Mutating a nanobody against a Vibrionaceae cold shock domain-containing protein

Target, a cold shock domain-containing protein from Vibrionaceae: MANHRGYITVYEPLKGIGFIRRDRGKDVFLHYSNLDCPEESIIPGAYVTFELKDTPKGPRAEKIQVIGSID

Starting binder, a nanobody (VHH): QVQLQESGGGLVQAGGSLRLSCAASGSVDVILAEDWDRQAPGKQRELVATITDDGITNYADSVKGRFTISRDNAKNTVYLQMNSLKPEDTAVYYCNAIAYNDGDRYGNYWGQGTQVTVSS

A model of the two together, with the target as the first chain:
């Protein structure tokens, strides 16, 4: 059960990167290697759960799973 | 704020090589990824190569094996080594950085572009 939730604002499949927006705080960086779900499910508006990792360059998401969509 | 300056474009014969440089300045410590895009006349801008802050690279199929993206962290500069150039590589090449802005959001920061022309 993940401690953090947000929705995908962007995902660039050729780059393997995207961002998760939360109710509060900095956008969370997403890299495809940290997905625990099919990459094709990572689309703008998808709701995700994730573990948050603080890094010197900012927050990053790990163990990312899709739980729904805001559309 | 991140500012980018490309250099190294020019005219080259097919089969030749060029190295593009993208020097970053400003808030470079918040850069998460950099990429090279290109746009040929009458075509949409397309991704050429990308490199993450931890060194993971990806390439468009059309340039794999010919182009290499790299970064010199001491100089805050990303390079695109272009070998075995073809006329279809002719385009304006743009550097882009993906970085946090001054708030809680990310942004894309673009250079002004550098022309690469490959003659047959």
């Amino acid at each position: 059960m993940a401690n953090h939730r947000g929705y995908i604002t962007v995902y660039e499949p050729l780059k393997g990167i995207g961002f998760i927006r939360r109710d509060r705080g900095k956008d969370v960086f997403l890299h495809y290697s940290n997905l625990d779900c099919p990459e094709e499910s990572i689309i703008p508006g998808a709701y995700v759960t994730f573990e948050l990792k603080d890094t010197p360059k900012g927050p990053r998401a790990e163990k990312i799973q899709v739980i729904g969509s805001i559309d | 704020q991140v500012q980018l300056q490309e250099s190294g474009g020019g005219l080259v014969q097919a089969g030749g090589s060029l190295r593009l440089s993208c020097a970053a300045s400003g808030s470079v410590d918040v850069i998460l990824a950099e990429d090279w895009d290109r746009q040929a006349p009458g075509k949409q801008r397309e991704l050429v190569a990308t490199i993450t802050d931890d060194g993971i690279t990806n390439y468009a199929d059309s340039v794999k094996g010919r182009f290499t993206i790299s970064r010199d962290n001491a100089k805050n500069t990303v390079y695109l080594q272009m070998n075995s150039l073809k006329p279809e590589d002719t385009a304006v090449y743009y550097c882009n950085a993906i970085a946090y802005n001054d708030g809680d959001r990310y942004g894309n920061y673009w250079g002004q572009g550098t022309q690469v022309t490959v003659s047959s």

The site lay across the target's strands and adjoining loops. Target I17, F19, F29 and H31 formed a largely hydrophobic patch, bordered by the charged K15, R21, K26, D27, K57 and R60. The nanobody began with CDR1 near target F19, F29 and K57, CDR2 near K15, H31 and R60, and CDR3 over F19 and the stretch from G25 to D27.

All structures here were computed, and each outcome reflects a prediction about the interface, with no affinity measured. Residues are numbered sequentially along each chain, without an antibody numbering scheme. Each step mutated the baseline, meaning the best binder so far, and was compared with it.

1. Y100A/Y106S replaced two CDR3 tyrosines. Y100 had rested against target F19, K26, D27 and P59, hydrogen bonding to the backbones of the last two, while Y106 had touched target V10, F19 and D27. The pair was predicted to impair binding severely and was dropped. No reliable bound pose emerged. Stripping both rings from around target F19 probably cost buried surface, though their separate contributions could not be judged.

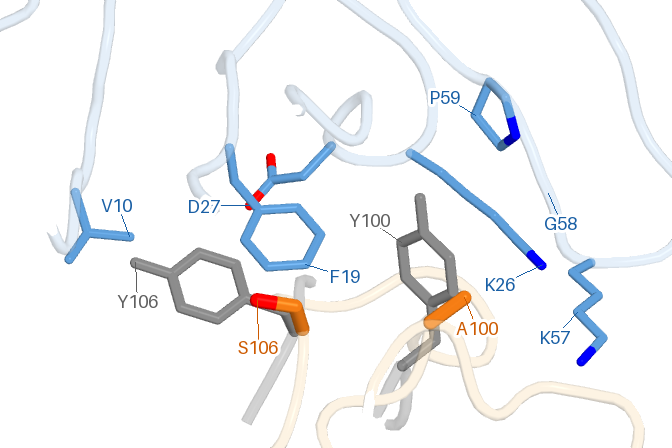
Y100A/Y106S near target F19, D27 and P59, with old side chains in gray, new ones in orange and target residues in blue. These views use one predicted model apiece and draw its polar contacts as dashes; the text counts only contacts that most of the models share.

2. D29S/Y106N changed a CDR1 aspartate that grazed target K57 and the tyrosine lying on target V10, F19 and D27. Predicted affinity decreased, so the starting design remained the baseline. The variant could not be placed with confidence. A small polar amide may be a poor partner for target F19.

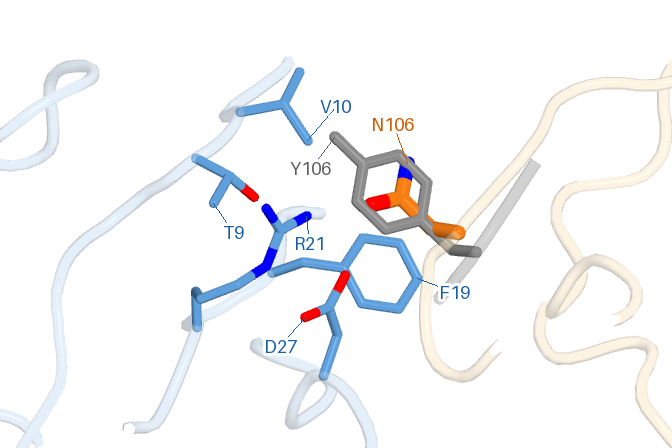
Y106N beside target V10, F19 and D27.

3. T52S/R105P altered CDR2 and CDR3. T52 had only brushed target I17 and H31, whereas R105 had formed a salt bridge with target D27 while lying against the like-charged R21. The step was computed to be unfavorable and was set aside. Its pose was uncertain, but proline cannot form that salt bridge, a plausible source of the loss.

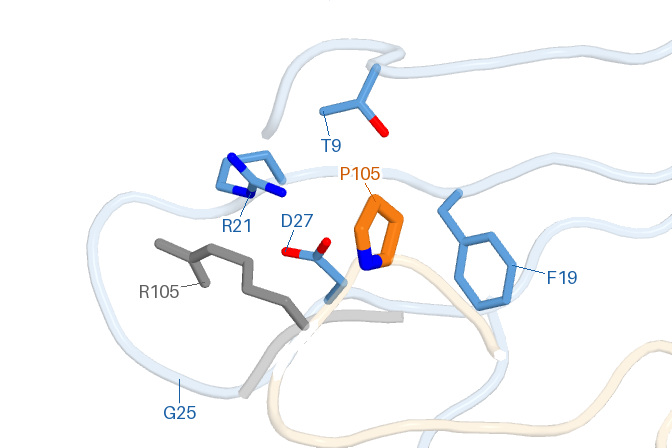
R105P with target R21, G25 and D27.

4. D104G/Y106P shortened two CDR3 side chains. D104 had contacted target G25 and K26 and made a backbone-to-backbone hydrogen bond with D27; Y106 had covered target V10, F19 and D27. The pair was predicted to improve binding and became the baseline. G104 kept the backbone bond, and P106 still met target F19 and D27. Binder R105 gained a hydrogen bond to the backbone of target G25, and binder V28 one to target K57, while bonds from binder Y100 to target P59 and binder G103 to target K26 disappeared. Flexible glycine and rigid proline may together have let the loop settle more comfortably.

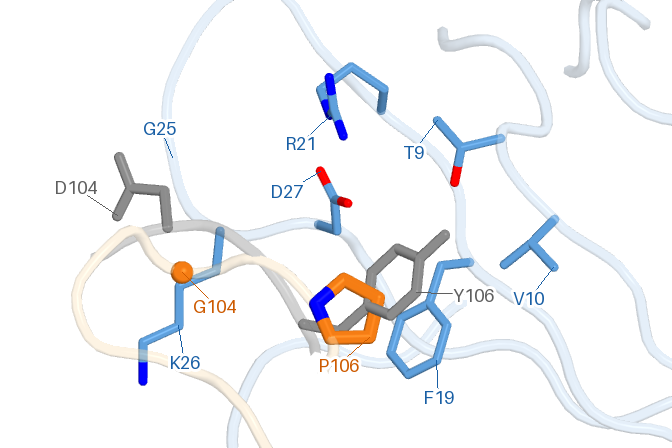
D104G/Y106P alongside target F19, G25, K26 and D27.

5. N58S/G104L changed the CDR2 asparagine bonded to the backbone of target K15 and the glycine bonded to that of target D27. This was predicted to be damaging, and neither mutation was kept. S58 bonded to the backbone of target L14 instead. L104 kept its bond and added contact with target G25 and K26, but binder Y100 came off target F19, suggesting that bulk at 104 may shift CDR3.

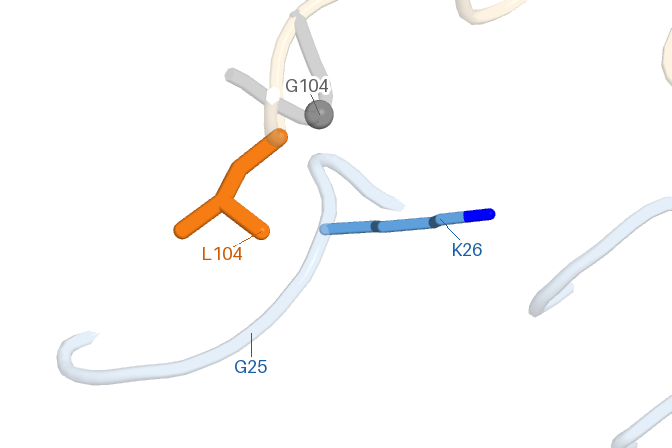
G104L next to target G25 and K26.

6. Y100R/G104Y replaced two residues that hydrogen bonded to the backbone of target D27, with Y100 also touching target F19 and K26. Predicted affinity decreased sharply, leaving the baseline unchanged. Without a dependable pose, the reasons were tentative: arginine would bring positive charge toward target K26, and tyrosine at 104 might strain the loop.

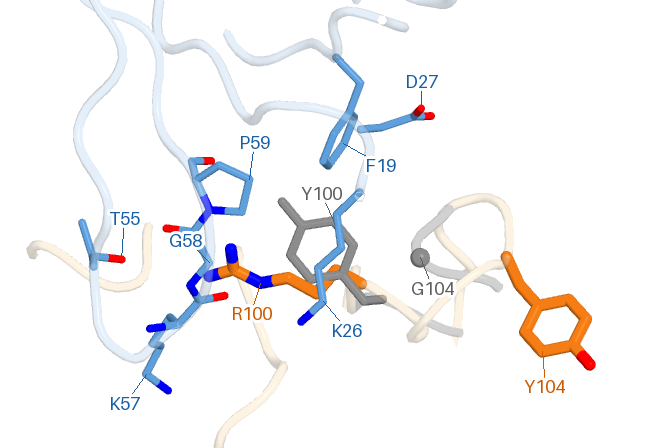
Y100R/G104Y laid onto the earlier design's pose, near target F19, K26 and D27.

7. D29Y/I98F introduced rings at the CDR1 residue skimming target K57 and the CDR3 residue seated on target F19. The combination was computed to be highly unfavorable and was discarded. No trustworthy pose was obtained. Phenylalanine may have been too large for the space beside target F19, although D29Y could also have contributed.

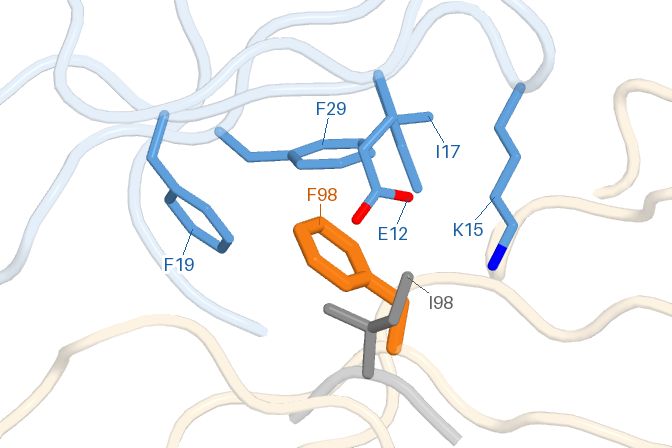
I98F among target I17, F19 and F29.

8. V28T/N58K changed a CDR1 valine whose backbone bonded to target K57 and the asparagine bonded to the backbone of target K15. Predicted affinity increased, and both mutations were carried forward. T28 preserved the backbone bond. K58 lay against target K15 and Y32 and hydrogen bonded to the backbone of target P13. Lysine's longer reach was the likelier explanation, though it was not tested alone.

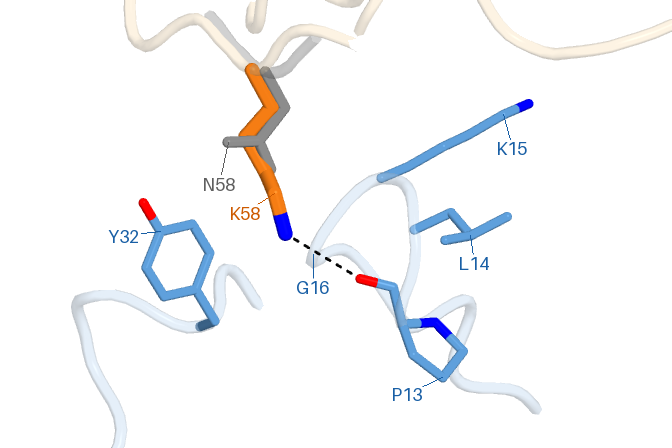
N58K with target P13, K15 and Y32.

9. T28Y/T50A replaced the threonine bonded through its backbone to target K57 and a CDR2 threonine touching target K15. The step was predicted to impair binding and was not adopted. A50 still touched target K15, but Y28 made no lasting contact. CDR1 appeared to rearrange: binder L32 left target K57, binder V30 met it, and binder D29 formed a salt bridge with target K26. That shift may have cost more than it returned.

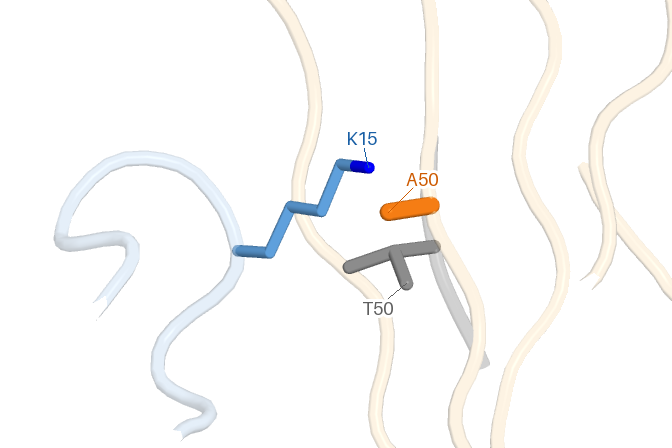
T50A beside target K15.

10. L32F/P106Y enlarged the CDR1 leucine nestled against target F19, F29 and K57 and restored tyrosine where proline met target F19 and D27. The pair was predicted to be very damaging, so the baseline stood. Y106 touched target V10 and F19 and bonded to E12, but no longer leaned on D27. F32 retained both target phenylalanines, while it and binder T28 lost their contacts with target K57. Two added rings may have crowded the area around target F19.

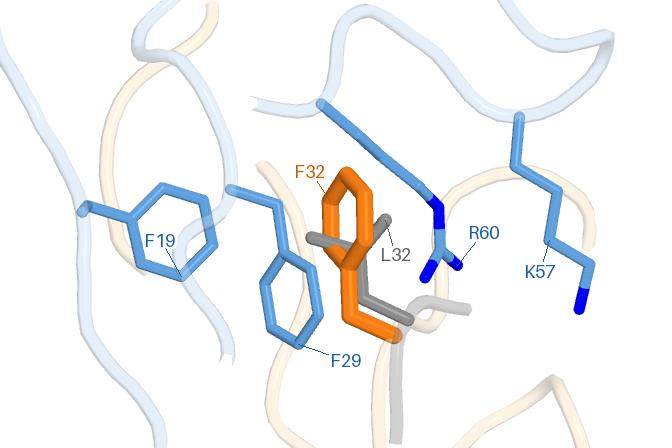
L32F near target F19, F29 and K57.

11. D53K/R105A reversed one charge and removed another. In CDR2, D53 had touched target K57 and formed a salt bridge with R60; R105 had paired with target D27, contacted R21 and bonded to the G25 backbone. Predicted affinity decreased greatly, and the variant was dropped. Its placement was unresolved. Giving up both salt bridges and facing target K57 and R60 with a lysine probably spoiled the charge match.

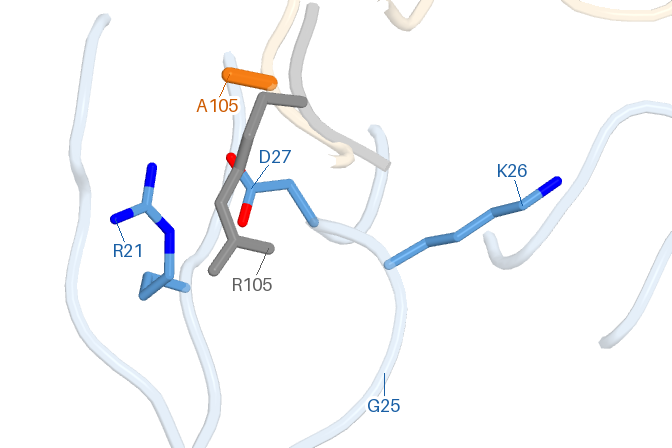
R105A laid onto the earlier design's pose, with target R21, G25 and D27.

12. T52M/I98L changed the threonine at the fringe of target I17, F29 and H31 and the isoleucine resting on target I17 and F19. The result was computed to be unfavorable and was not retained. M52 made closer contact with target I17, F29 and H31, but L98 lost target I17, and binder K58 lost its bond to target P13. Altered branching at 98 may have outweighed any benefit at 52.

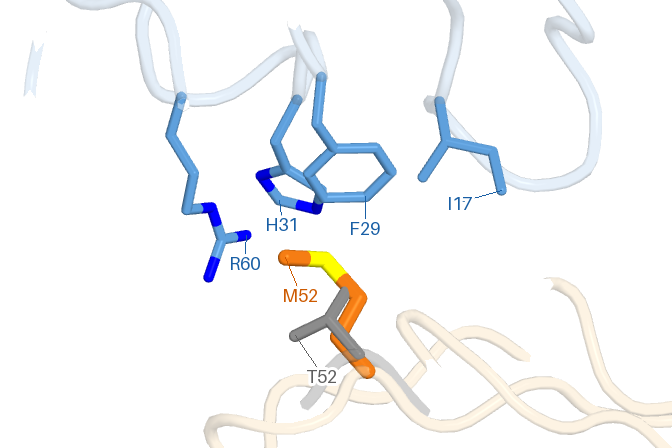
T52M facing target I17, F29 and H31.

13. T52I/D53Y mutated the same lightly engaged threonine and the aspartate that touched target K57 and paired with R60. This was predicted to be advantageous and became the new baseline. I52 fitted against target I17, F29 and H31. Y53 lay against target F29, K57 and R60, exchanging the salt bridge for a hydrogen bond to R60. Fuller coverage of the hydrophobic patch probably explained the joint gain.

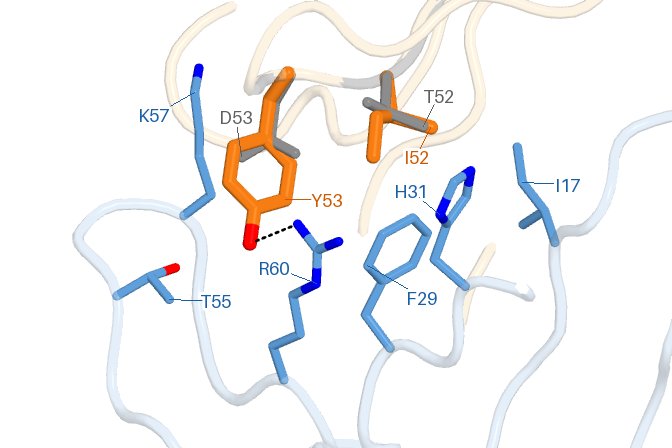
T52I/D53Y with target I17, F29, H31, K57 and R60.

14. D29T/L32P altered CDR1, where D29 had grazed target K57 and L32 had contacted target F19, F29 and K57. The step was predicted to impair binding strongly and was rejected. T29 gained a backbone bond to target K57, but binder T28 lost its own, and P32 reached only the two phenylalanines. Binder Y53 also lost target F29 and its bond to R60. Proline may have reshaped CDR1 and disturbed the neighboring CDR2.

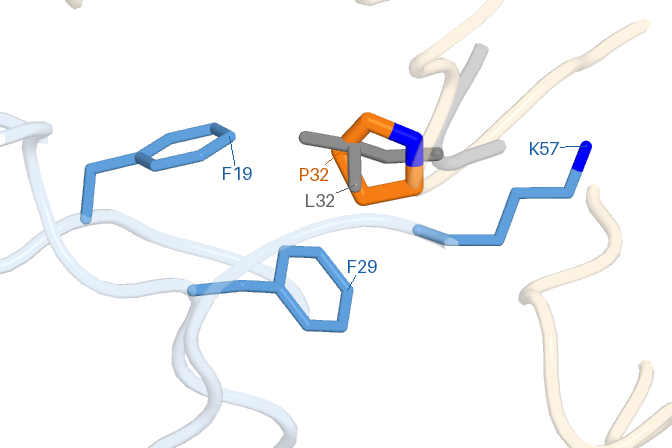
L32P beside target F19, F29 and K57.

15. D29S/I56S placed serines at the position skimming target K57 and at a CDR2 position resting on target H31. Both together were predicted to be tolerated, with essentially no change, and the baseline was kept. S29 made a backbone hydrogen bond to target K57, while S56 scarcely reached target H31. Either these side chains mattered little or their effects cancelled. In hindsight, Y106N looked the likelier liability in step 2.

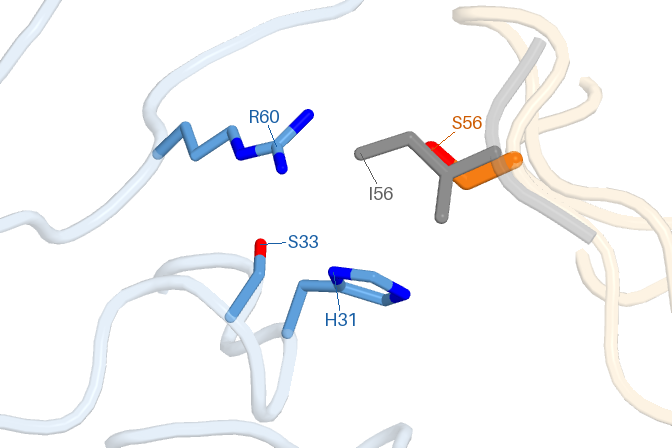
I56S near target H31, S33 and R60.

16. Y53K/I56Y replaced the tyrosine engaging target F29, K57 and R60 and the isoleucine on target H31. The pair was computed to be markedly unfavorable and was abandoned. Y56 still met target H31, but K53 retained only the like-charged target K57, and binder I52 lost target I17. As in step 11, repulsion of a lysine at 53 was a likely factor, here compounded by loss of the ring.

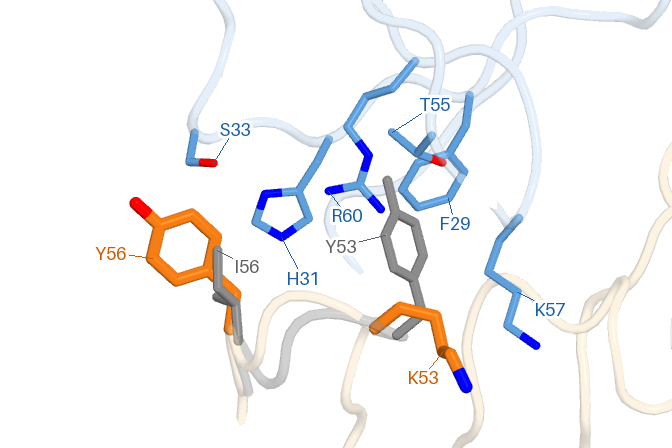
Y53K/I56Y among target F29, H31, K57 and R60.

17. L32F/R105N changed the leucine on target F19, F29 and K57 and the arginine engaging target R21, G25 and D27. Predicted affinity decreased steeply, and the baseline held. F32 kept the leucine's partners and added target G58. N105 hydrogen bonded to target R21 but lacked the D27 salt bridge and G25 bond. Those losses could explain the result, although phenylalanine at 32 had also accompanied the large decline in step 10.

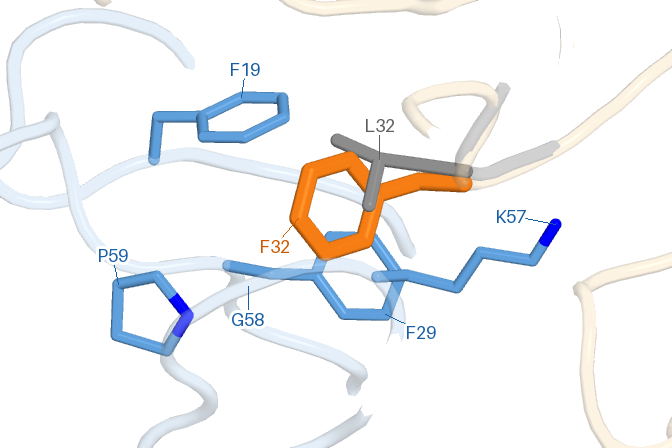
L32F with target F19, F29, K57 and G58.

18. I52V/G104L trimmed the isoleucine spanning target I17, F29 and H31 and enlarged the glycine bonded to target D27. The step was predicted to be damaging and was not kept. V52 fell short of target H31, and binder T28 lost its bond to target K57. L104 again added contact with target G25 and K26 in a poorer variant, consistent with glycine's backbone freedom mattering more than extra surface.

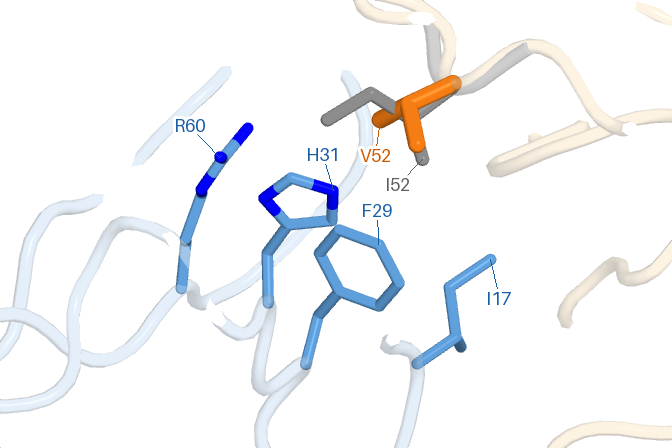
I52V beside target I17, F29 and H31.

The best design came from step 13 and carried V28T/T52I/D53Y/N58K/D104G/Y106P. It was predicted to bind far better than the start, with a confidently modelled interface.

Final binder: QVQLQESGGGLVQAGGSLRLSCAASGSTDVILAEDWDRQAPGKQRELVATIIYDGITKYADSVKGRFTISRDNAKNTVYLQMNSLKPEDTAVYYCNAIAYNDGGRPGNYWGQGTQVTVSS

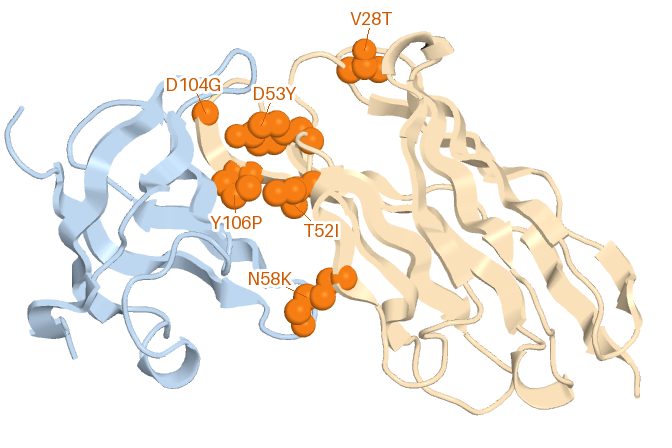
The whole final complex, with the target in pale blue, the binder in pale orange and side chains that differ from the start as orange spheres.

Overall, the predictions favored closely fitted hydrophobic cover for target I17, F19, F29 and H31. On the binder, this meant aliphatic L32, I52 and I98, aromatic Y53 and Y100, and compact P106. Along target G25 to D27, they favored a glycine at binder 104 for backbone pairing and an arginine at 105 for the salt bridge, despite nearby target R21. At the rim, the long binder K58 reached target P13 and Y32, and the backbone of binder T28 held target K57. Binder D35 and D54, never mutated, formed salt bridges with target K15 and R60, respectively.

The predictions disfavored binders with lysine at 53, phenylalanine or proline at 32, bulky residues at 28 or 104, small polar residues at 106, or any tested replacement of I98, Y100 or R105. Positions 29 and 56 accepted serine together. Because mutations always came in pairs, these preferences remain inferences, but they suggest that predicted binding depended more on shape, charge and preserved loop geometry than on simply adding contacts.